Fitting a minibinder to a putative gamma-glutamylcyclotransferase

The chemical problem at this site is that aromatic and aliphatic side chains lie among charged residues and loops with exposed backbone. A binder has to cover the greasy parts without leaving polar groups stranded. The target is a putative gamma-glutamylcyclotransferase from Sordariomycetes.

Target sequence: MAASSQPRPLFVYGTLRALPLLAWALTGDATKISTVEAFVHPAKVSGYARYTVNYRDYPAVIKKDDHEVDGFILLLETKSQRKKLDDFEGDLYTPTAILATLDDGTTMEADIYLWGGDFEALSTEPWELDTFIKERLEDWLDLFEGMELVGESDTE

The starting minibinder, 64 residues long: PSAEERAFFERFVEALRKNFERILDKVDDEGEREYIRQELEELVEEMREEFERGEFRFADYFHV

Structure prediction before any mutation:
């Protein structure tokens, strides 16, 4: 049974949608885009809205009726991969169960990183992926060059 | 902290300063600009105190 070794699907809505950053986060190498594209499935989640965190490059999602968030589902292969992302999000974001709708109209249960901080820390302006990619992505990738996130050993 | 840890810390602070500079470039009101500068100074001071105590985690200040 492989089901107990695989994490729940994870819906990503922010900086991890920039594939070089996702590649770095999962493998330590921002150039392995083809490797991580296999995990990515475009999706939407209703009842939530995405906003910029004040003075930061990254967004947060909160519950909000009549709103929808676009992103993608990550179908990760190992709990170590999931732990890398969970540890990176820390205590300010809480994995929360949601129902995502894929491009073909089917639905999938997944987790979303829900904002757990003060709502006053959130901007009223929506967060835009293309702005992040154009203006900030390269600076963060340069900073993280040579680092990698640590999960758990898969052969423990 | 080691020299390597300090070098990374200073590069991380510089990345955050660049973000604040980009925000400031879009703000004309001098009162708002001064508030934003103060926010940066307070943030960097908090980060540096944590770093010197061996408690700094960059994941507390950048999220994906």
């Amino acid at each position: 049974m492989a089901a107990s070794s695989q994490p729940r699907p994870l819906f990503v809505y922010g900086t991890l949608r920039a594939l070089p950053l996702l590649a770095w986060a999962l493998t330590g190498d921002a150039t392995k885009i083809s490797t991580v594209e296999a995990f990515v499935h475009p999706a939407k989640v209703s009842g939530y809205a995405r906003y910029t965190v004040n003075y930061r490059d990254y967004p947060a999602v909160i519950k909000k009726d009549d709103h929808e968030v676009d992103g993608f589902i990550l179908l990760l292969e190992t709990k170590s991969q999931r732990k890398k992302l969970d540890d990176f999000e820390g205590d300010l974001y809480t994995p929360t169960a949601i129902l995502a709708t894929l491009d073909d109209g089917t639905t999938m249960e997944a987790d979303i990183y829900l904002w757990g901080g003060d709502f006053e820390a959130l901007s009223t302006e929506p967060w835009e992926l293309d702005t992040f990619i154009k203006e900030r992505l390269e600076d963060w990738l340069d900073l993280f060059e040579g680092m990698e996130l640590v999960g758990e050993s898969d052969t423990e | 902290p080691s020299a390597e840890e300090r070098a990374f810390f200073e590069r991380f602070v510089e990345a955050l300063r660049k973000n604040f500079e980009r925000i400031l470039d879009k703000v004309d009101d001098e009162g708002e600009r001064e508030y934003i500068r103060q926010e940066l100074e307070e943030l960097v001071e908090e980060m540096r105190e944590e770093f010197e105590r061996g408690e700094f985690r960059f994941a507390d200040y950048f999220h994906v």

All structures and binding outcomes here are computed, not measured. Each step makes substitutions in the template, meaning the best binder design so far.

Step 1 pairs p.Phe20Leu with p.Lys26Leu in helix 1. Phe20 rests against target Tyr55, while Lys26 has no lasting contact. Relative to the template, the pair is predicted to make a far poorer binder. The variant finds no reliable placement on the target, so there are no new contacts to read, and the blame cannot be divided.

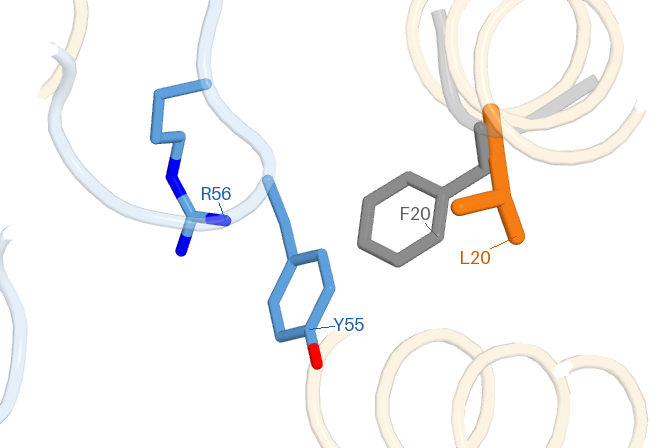
The p.Phe20Leu substitution overlaid on the template's pose, with the old side chain gray, the new one orange, and target Tyr55 and Arg56 blue. Dashes in these pictures mark polar contacts in a single prediction; the description keeps to bonds found in a majority of the models.

Step 2 is p.Arg57Lys, in the binder's C-terminal loop, where the arginine only grazes target Asp87. The variant is expected to be about as able to bind as the template, which stays unchanged. Lysine makes no persistent contact, but it keeps the charge, and there is probably little to lose.

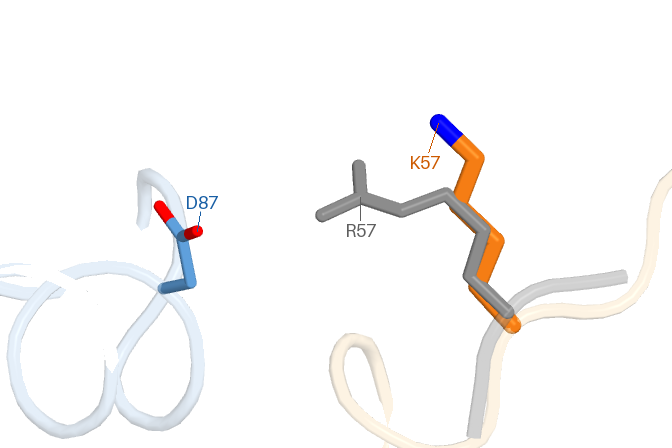
The p.Arg57Lys substitution beside target Asp87.

Step 3 combines p.Arg11Leu in helix 1 with p.Ala59Ser in the loop. Arg11 hydrogen-bonds to the backbone of target Asp142 and leans on Leu143, while Ala59 touches target Phe88. If you make both, predicted binding goes down. No dependable pose emerges. Leucine cannot supply that hydrogen bond and serine brings a hydroxyl to a nonpolar contact, so either could be responsible.

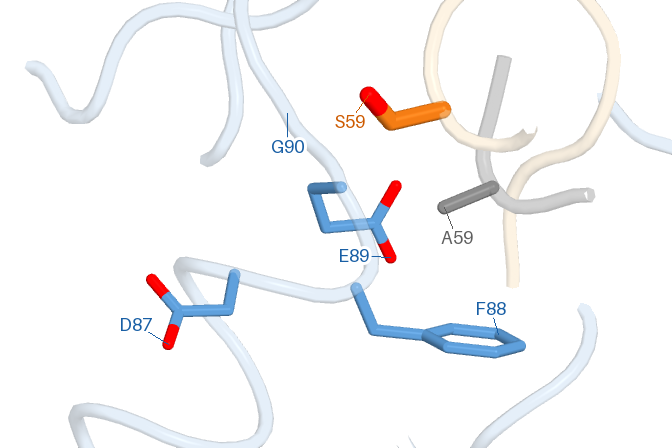
The p.Ala59Ser substitution with target Asp87, Phe88, Glu89 and Gly90.

Step 4 is p.Ala15Val in helix 1. The alanine touches target Trp140, and its backbone hydrogen-bonds to target Arg136. Modelled against the target, this variant shows a gain in affinity and becomes the template. Valine keeps both interactions and also reaches target Asp139. Elsewhere, binder Leu43 meets target Arg56, and binder Asn19 loses its hydrogen bond to target Asp57. The two extra methyl groups plausibly fill spare room beside the tryptophan.

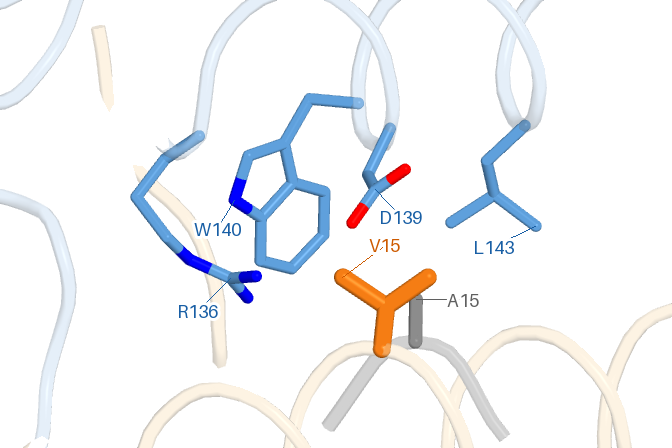
The p.Ala15Val substitution among target Arg136, Asp139, Trp140 and Leu143.

Step 5 is p.Phe58Val, at a loop position lying against target Phe88, Phe144 and Met147. The predicted effect is that binding gets stronger, so Val58 is carried forward. Valine keeps both phenylalanine contacts and gives up the methionine. The contacts alone do not explain the gain, though a smaller, branched residue might let the loop settle more easily.

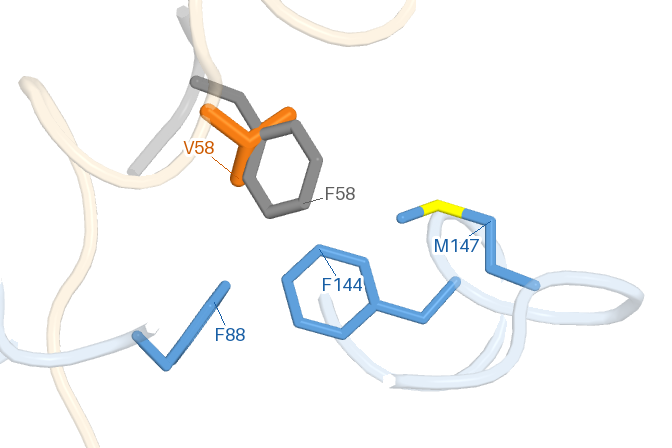
The p.Phe58Val substitution with target Phe88, Phe144 and Met147.

Step 6 is p.Lys18Arg in helix 1, where the lysine forms a salt bridge with target Asp139. Relative to the template, this makes a roughly equivalent binder in the prediction, and Lys18 stays. Arginine preserves the bridge but sits near the positive charge of target Arg136, which may cancel any advantage.

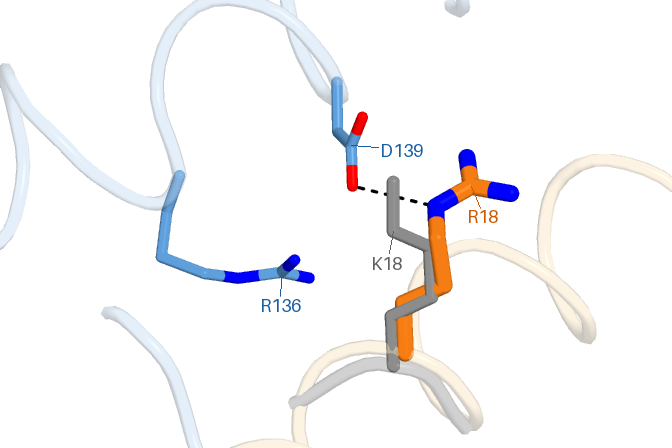
The p.Lys18Arg substitution near target Arg136 and Asp139.

Step 7 joins p.Phe20Leu to p.Val64Arg. Phe20 contacts target Tyr55. Val64, the binder's last residue, nestles against target Leu16 and Phe88, and its backbone hydrogen-bonds to target Thr15, Leu16 and Glu89. The variant is expected to be far less able to bind. It has no trustworthy pose. A long, charged side chain may disrupt the anchoring of the tail, but this step alone cannot separate the two substitutions.

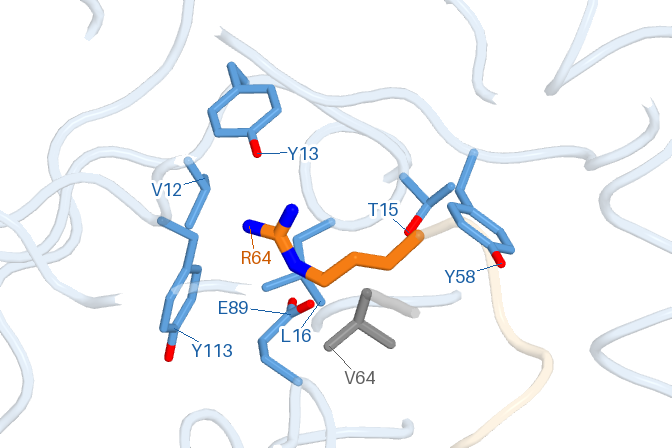
The p.Val64Arg substitution overlaid on the template's pose, near target Tyr13, Thr15, Leu16 and Glu89.

Step 8 is p.Tyr61Leu, at a loop residue that just brushes target Arg56 and Tyr58. If you make this substitution, computed binding goes down sharply. Leucine finds target Phe144 and binder Lys18 closes on target Asp139, but binder Phe12, Val15 and Leu16 all lose target Trp140. The tyrosine may therefore hold the loop and helix 1 in a productive arrangement, despite making little direct contact.

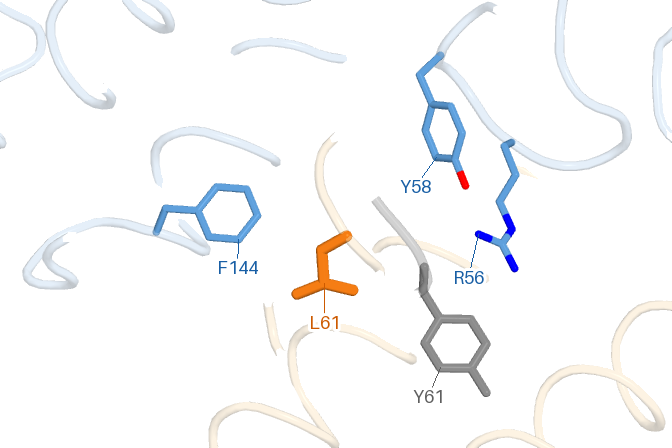
The p.Tyr61Leu substitution with target Arg56, Tyr58 and Phe144.

Step 9 is p.Arg22Met in helix 1. The arginine forms salt bridges with target Asp57 and Glu135, and lies along Glu135 and the like-charged Arg136. Assessed against the target, the variant shows a predicted loss in affinity. Methionine retains the packing but neither bridge, suggesting that the attraction to the acids outweighs the repulsion from Arg136.

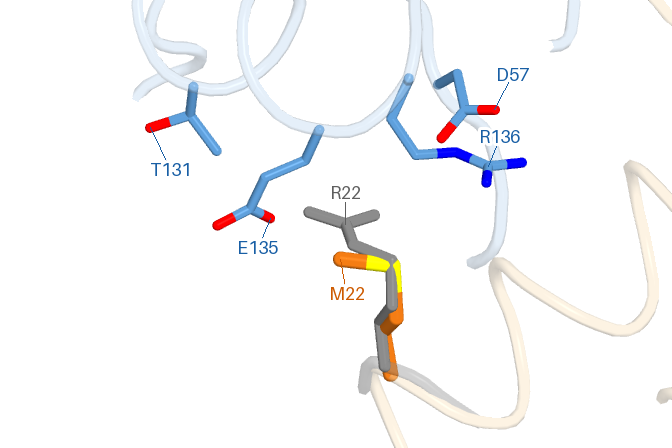
The p.Arg22Met substitution among target Asp57, Thr131, Glu135 and Arg136.

Step 10 is p.Tyr35Val in helix 2, where the tyrosine skims target Tyr55. The expected effect is that binding gets neither stronger nor weaker, and the template stands. Valine skims the same ring, so the position looks peripheral. Binder His63 gains a hydrogen bond to target Glu89, while binder Arg22 loses its bridge to target Asp57.

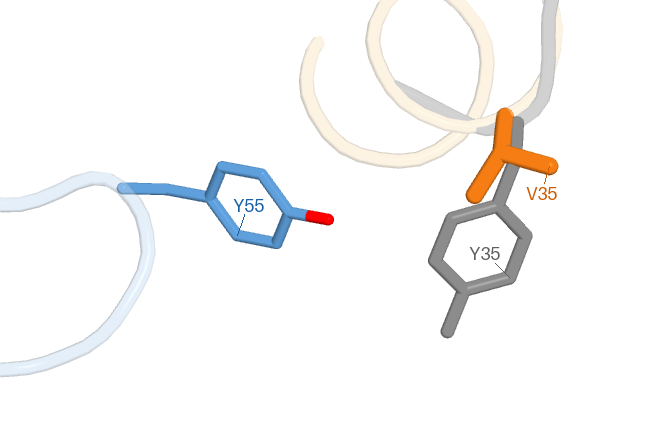
The p.Tyr35Val substitution beside target Tyr55.

Step 11 is p.Phe62Trp. This loop phenylalanine is surrounded by target Thr15, Leu21, Tyr58, Phe88, Trp140 and Phe144. Relative to the template, the substitution is predicted to make a poorer binder. Tryptophan keeps those neighbours and adds target Phe132, but binder Leu16, Leu43 and His63 lose contacts with target Trp140, Arg56 and Thr15, respectively. The larger ring probably fits only by displacing other parts of the interface.

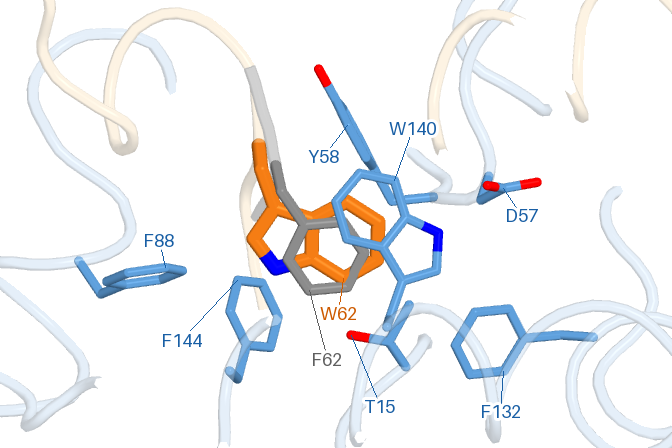
The p.Phe62Trp substitution among target Tyr58, Phe88, Phe132, Trp140 and Phe144.

Step 12 is p.Asn19His in helix 1. The asparagine hydrogen-bonds to the backbone of target Tyr55 and touches Asp57. The variant is expected to be about as able to bind, and is not adopted. Histidine hydrogen-bonds to target Asp57 and the Arg56 backbone, and touches Arg136. Those gains may be offset as binder Leu16, Arg22 and Phe62 lose contacts with target Trp140, Asp57 and Tyr58, respectively.

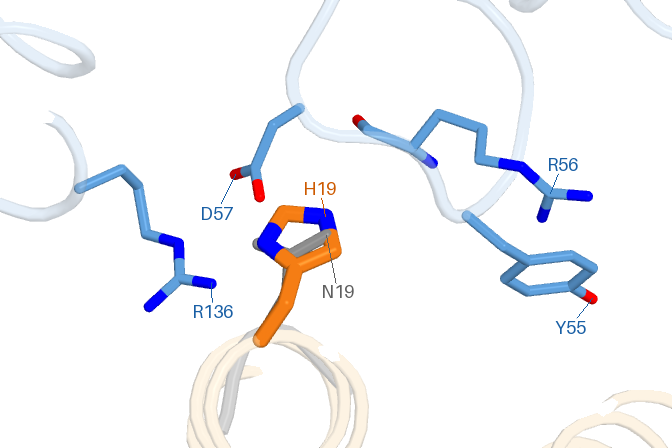
The p.Asn19His substitution with target Tyr55, Arg56, Asp57 and Arg136.

Step 13 is p.Phe20Leu alone, replacing the ring that meets target Tyr55. If you make it, modelled binding goes down. Leucine has no stable contact with the target, and added packing between binder Lys18 and target Asp139 does not compensate. The ring's reach and flat face seem to matter. The drop is smaller than in step 7, on the same template, which suggests that Arg64 adds a penalty there.

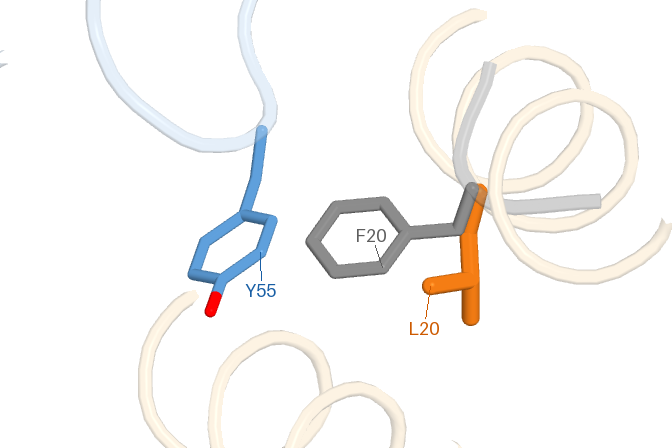
The p.Phe20Leu substitution beside target Tyr55.

Step 14 combines p.Arg11Glu and p.Asn19Gln in helix 1. The old residues hydrogen-bond to the target backbone at Asp142 and Tyr55, and touch Leu143 and Asp57, respectively. Modelled against the target, the variant shows a loss in affinity. Glu11 keeps the packing without the hydrogen bond, Gln19 bonds to the backbone of target Asp57 instead, and binder Phe12 and Val15 come away from target Trp140. Either an acid near the target's aspartates or the longer amide could be shifting the helix.

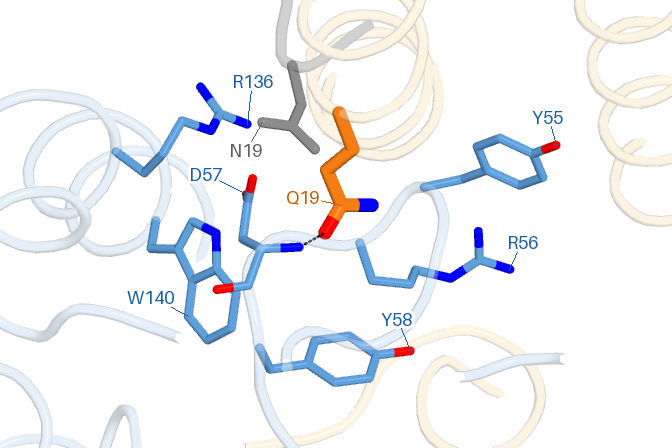
The p.Asn19Gln substitution near target Tyr55, Arg56, Asp57 and Trp140.

Step 15 makes p.Arg33Lys and p.Glu39Gln in helix 2. Arg33 has no regular partner on the target, and Glu39 lies against target Tyr55. The predicted effect is that binding gets neither stronger nor weaker, so neither is kept. Lys33 remains free, Gln39 still meets the tyrosine, and binder His63 gains a hydrogen bond to target Glu89. The contact at position 39 apparently needs no charge.

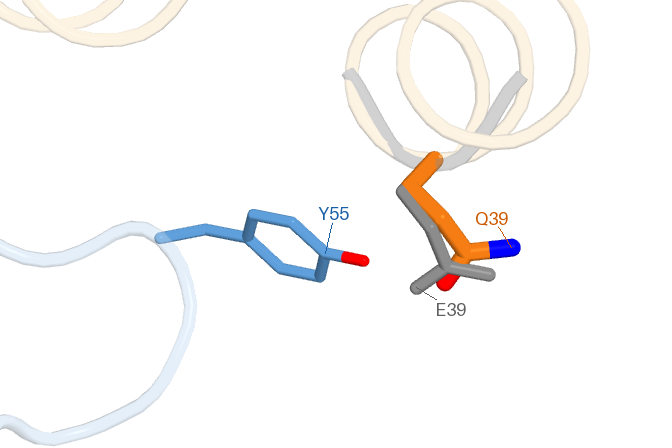
The p.Glu39Gln substitution beside target Tyr55.

Step 16 pairs p.Leu16Ile in helix 1 with p.Val64Gln at the C-terminus. Binder Leu16 touches target Trp140, while Val64 touches target Leu16 and Phe88 and makes hydrogen bonds through its backbone. Relative to the template, the pair is predicted to make a better binder, and both are carried forward. Ile16 stays on Trp140. Gln64 lies along target Val12, Tyr13, Gly14 and Leu16 and hydrogen-bonds to the Tyr13 backbone, with its own backbone still bonded to Thr15 and Glu89.

Elsewhere, binder Lys18 gains packing against target Asp139, while binder Arg22, Val58 and Phe62 lose target Asp57, Phe88 and Tyr58, respectively. An amide satisfying exposed backbone is an appealing explanation for the gain, but neither substitution is tested alone.

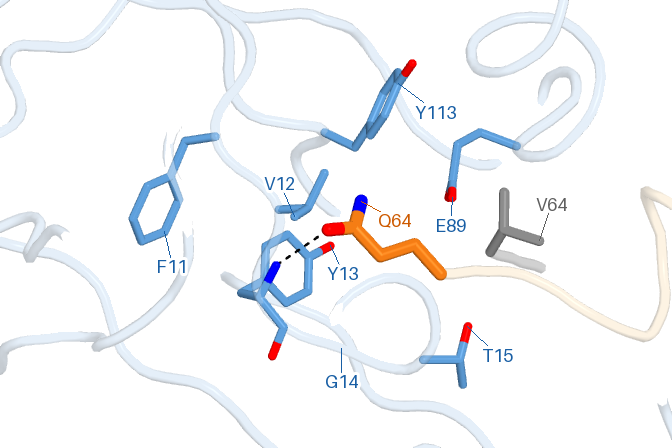
The p.Val64Gln substitution with target Val12, Tyr13, Gly14, Thr15 and Glu89.

Step 17 combines p.Lys18Arg and p.Asn19Phe. Lys18 bridges to target Asp139, while Asn19 bonds to the backbone of target Tyr55 and touches Arg136. The variant is expected to be far less able to bind. Arg18 keeps the bridge, and Phe19 spreads over target Tyr55, Arg56, Asp57 and Arg136 without a hydrogen bond. Binder Arg22 trades its salt bridge with target Glu135 for a bond to that residue's backbone. Given step 6, phenylalanine is the likelier cause, perhaps because it covers polar groups that, unlike histidine, it cannot satisfy.

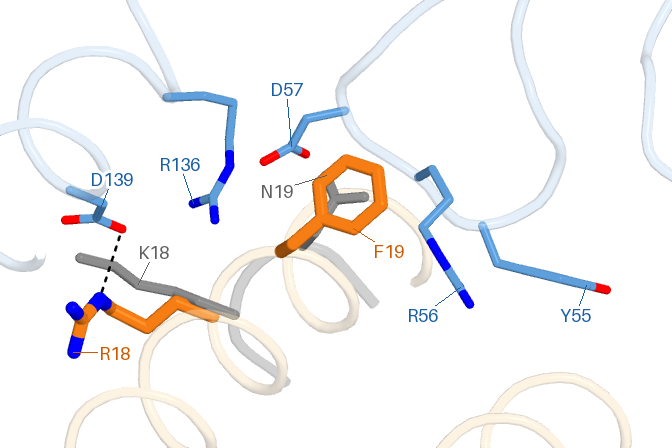
The p.Asn19Phe and p.Lys18Arg substitutions with target Tyr55, Arg56, Asp57, Arg136 and Asp139.

Step 18 combines p.Lys18Arg and p.Tyr35Lys, changing the partner of target Asp139 and the helix 2 residue that grazes target Tyr55. If you make both, predicted binding stays about where it is, and the template is retained. Arg18 again holds the bridge close to target Arg136, Lys35 makes no lasting contact, and binder Asn19 switches its hydrogen bond from target Tyr55 to Arg136. Both substitutions seem tolerated, in line with steps 6 and 10.

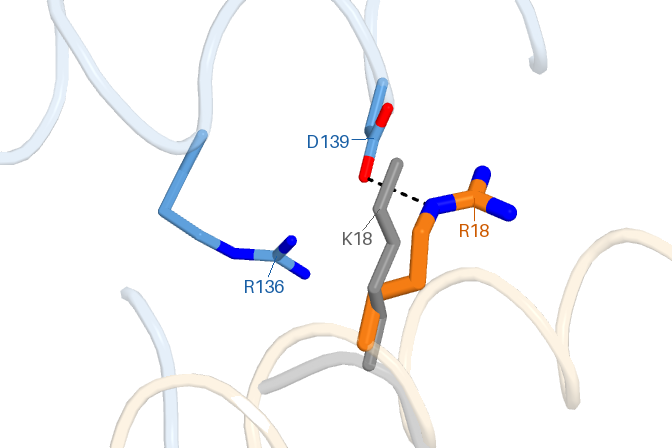
The p.Lys18Arg substitution with target Arg136 and Asp139.

The best design overall is the one from step 16, carrying p.Ala15Val, p.Leu16Ile, p.Phe58Val and p.Val64Gln. It is predicted to bind far better than the start, with a confidently modelled interface.

Final sequence: PSAEERAFFERFVEVIRKNFERILDKVDDEGEREYIRQELEELVEEMREEFERGEFRVADYFHQ

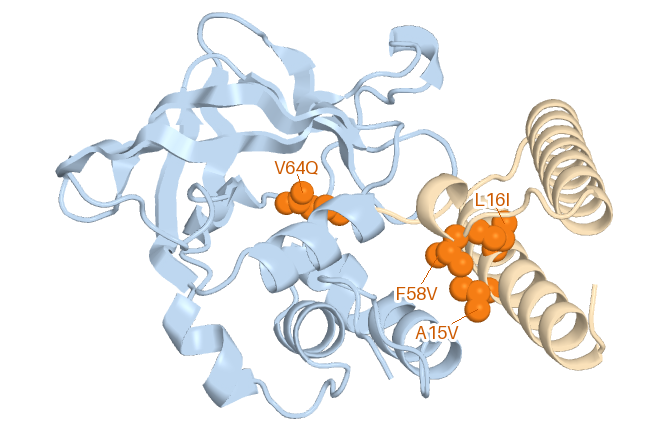
The final complex, with the target pale blue, the binder pale orange and the side chains that differ from the start as orange spheres.

For this target, the predictions favor a nonpolar face on binder helix 1, with Phe8, Phe12, Val15 and Ile16 covering the patch formed by target Trp140, Leu143 and Met147, and an aromatic Phe20 reaching target Tyr55. Around it they favor polar binder residues: Arg11 and Asn19 donating hydrogen bonds to target backbone, a positive charge at 18 for target Asp139, and Arg22 for target Glu135.

In the binder's loop, they favor a compact valine at 58, tyrosine at 61 and phenylalanine at 62, followed by His63 against target Tyr58, Glu89 and Tyr93 and, in company with Ile16, glutamine at 64. They disfavor leucine at 20 or 61, tryptophan at 62, methionine at 22, and probably phenylalanine at 19 and arginine at 64. Binder positions 33, 35, 39 and 57 tolerate the substitutions tried. Be wary of any new contact that comes at the cost of helix 1's hold on target Trp140.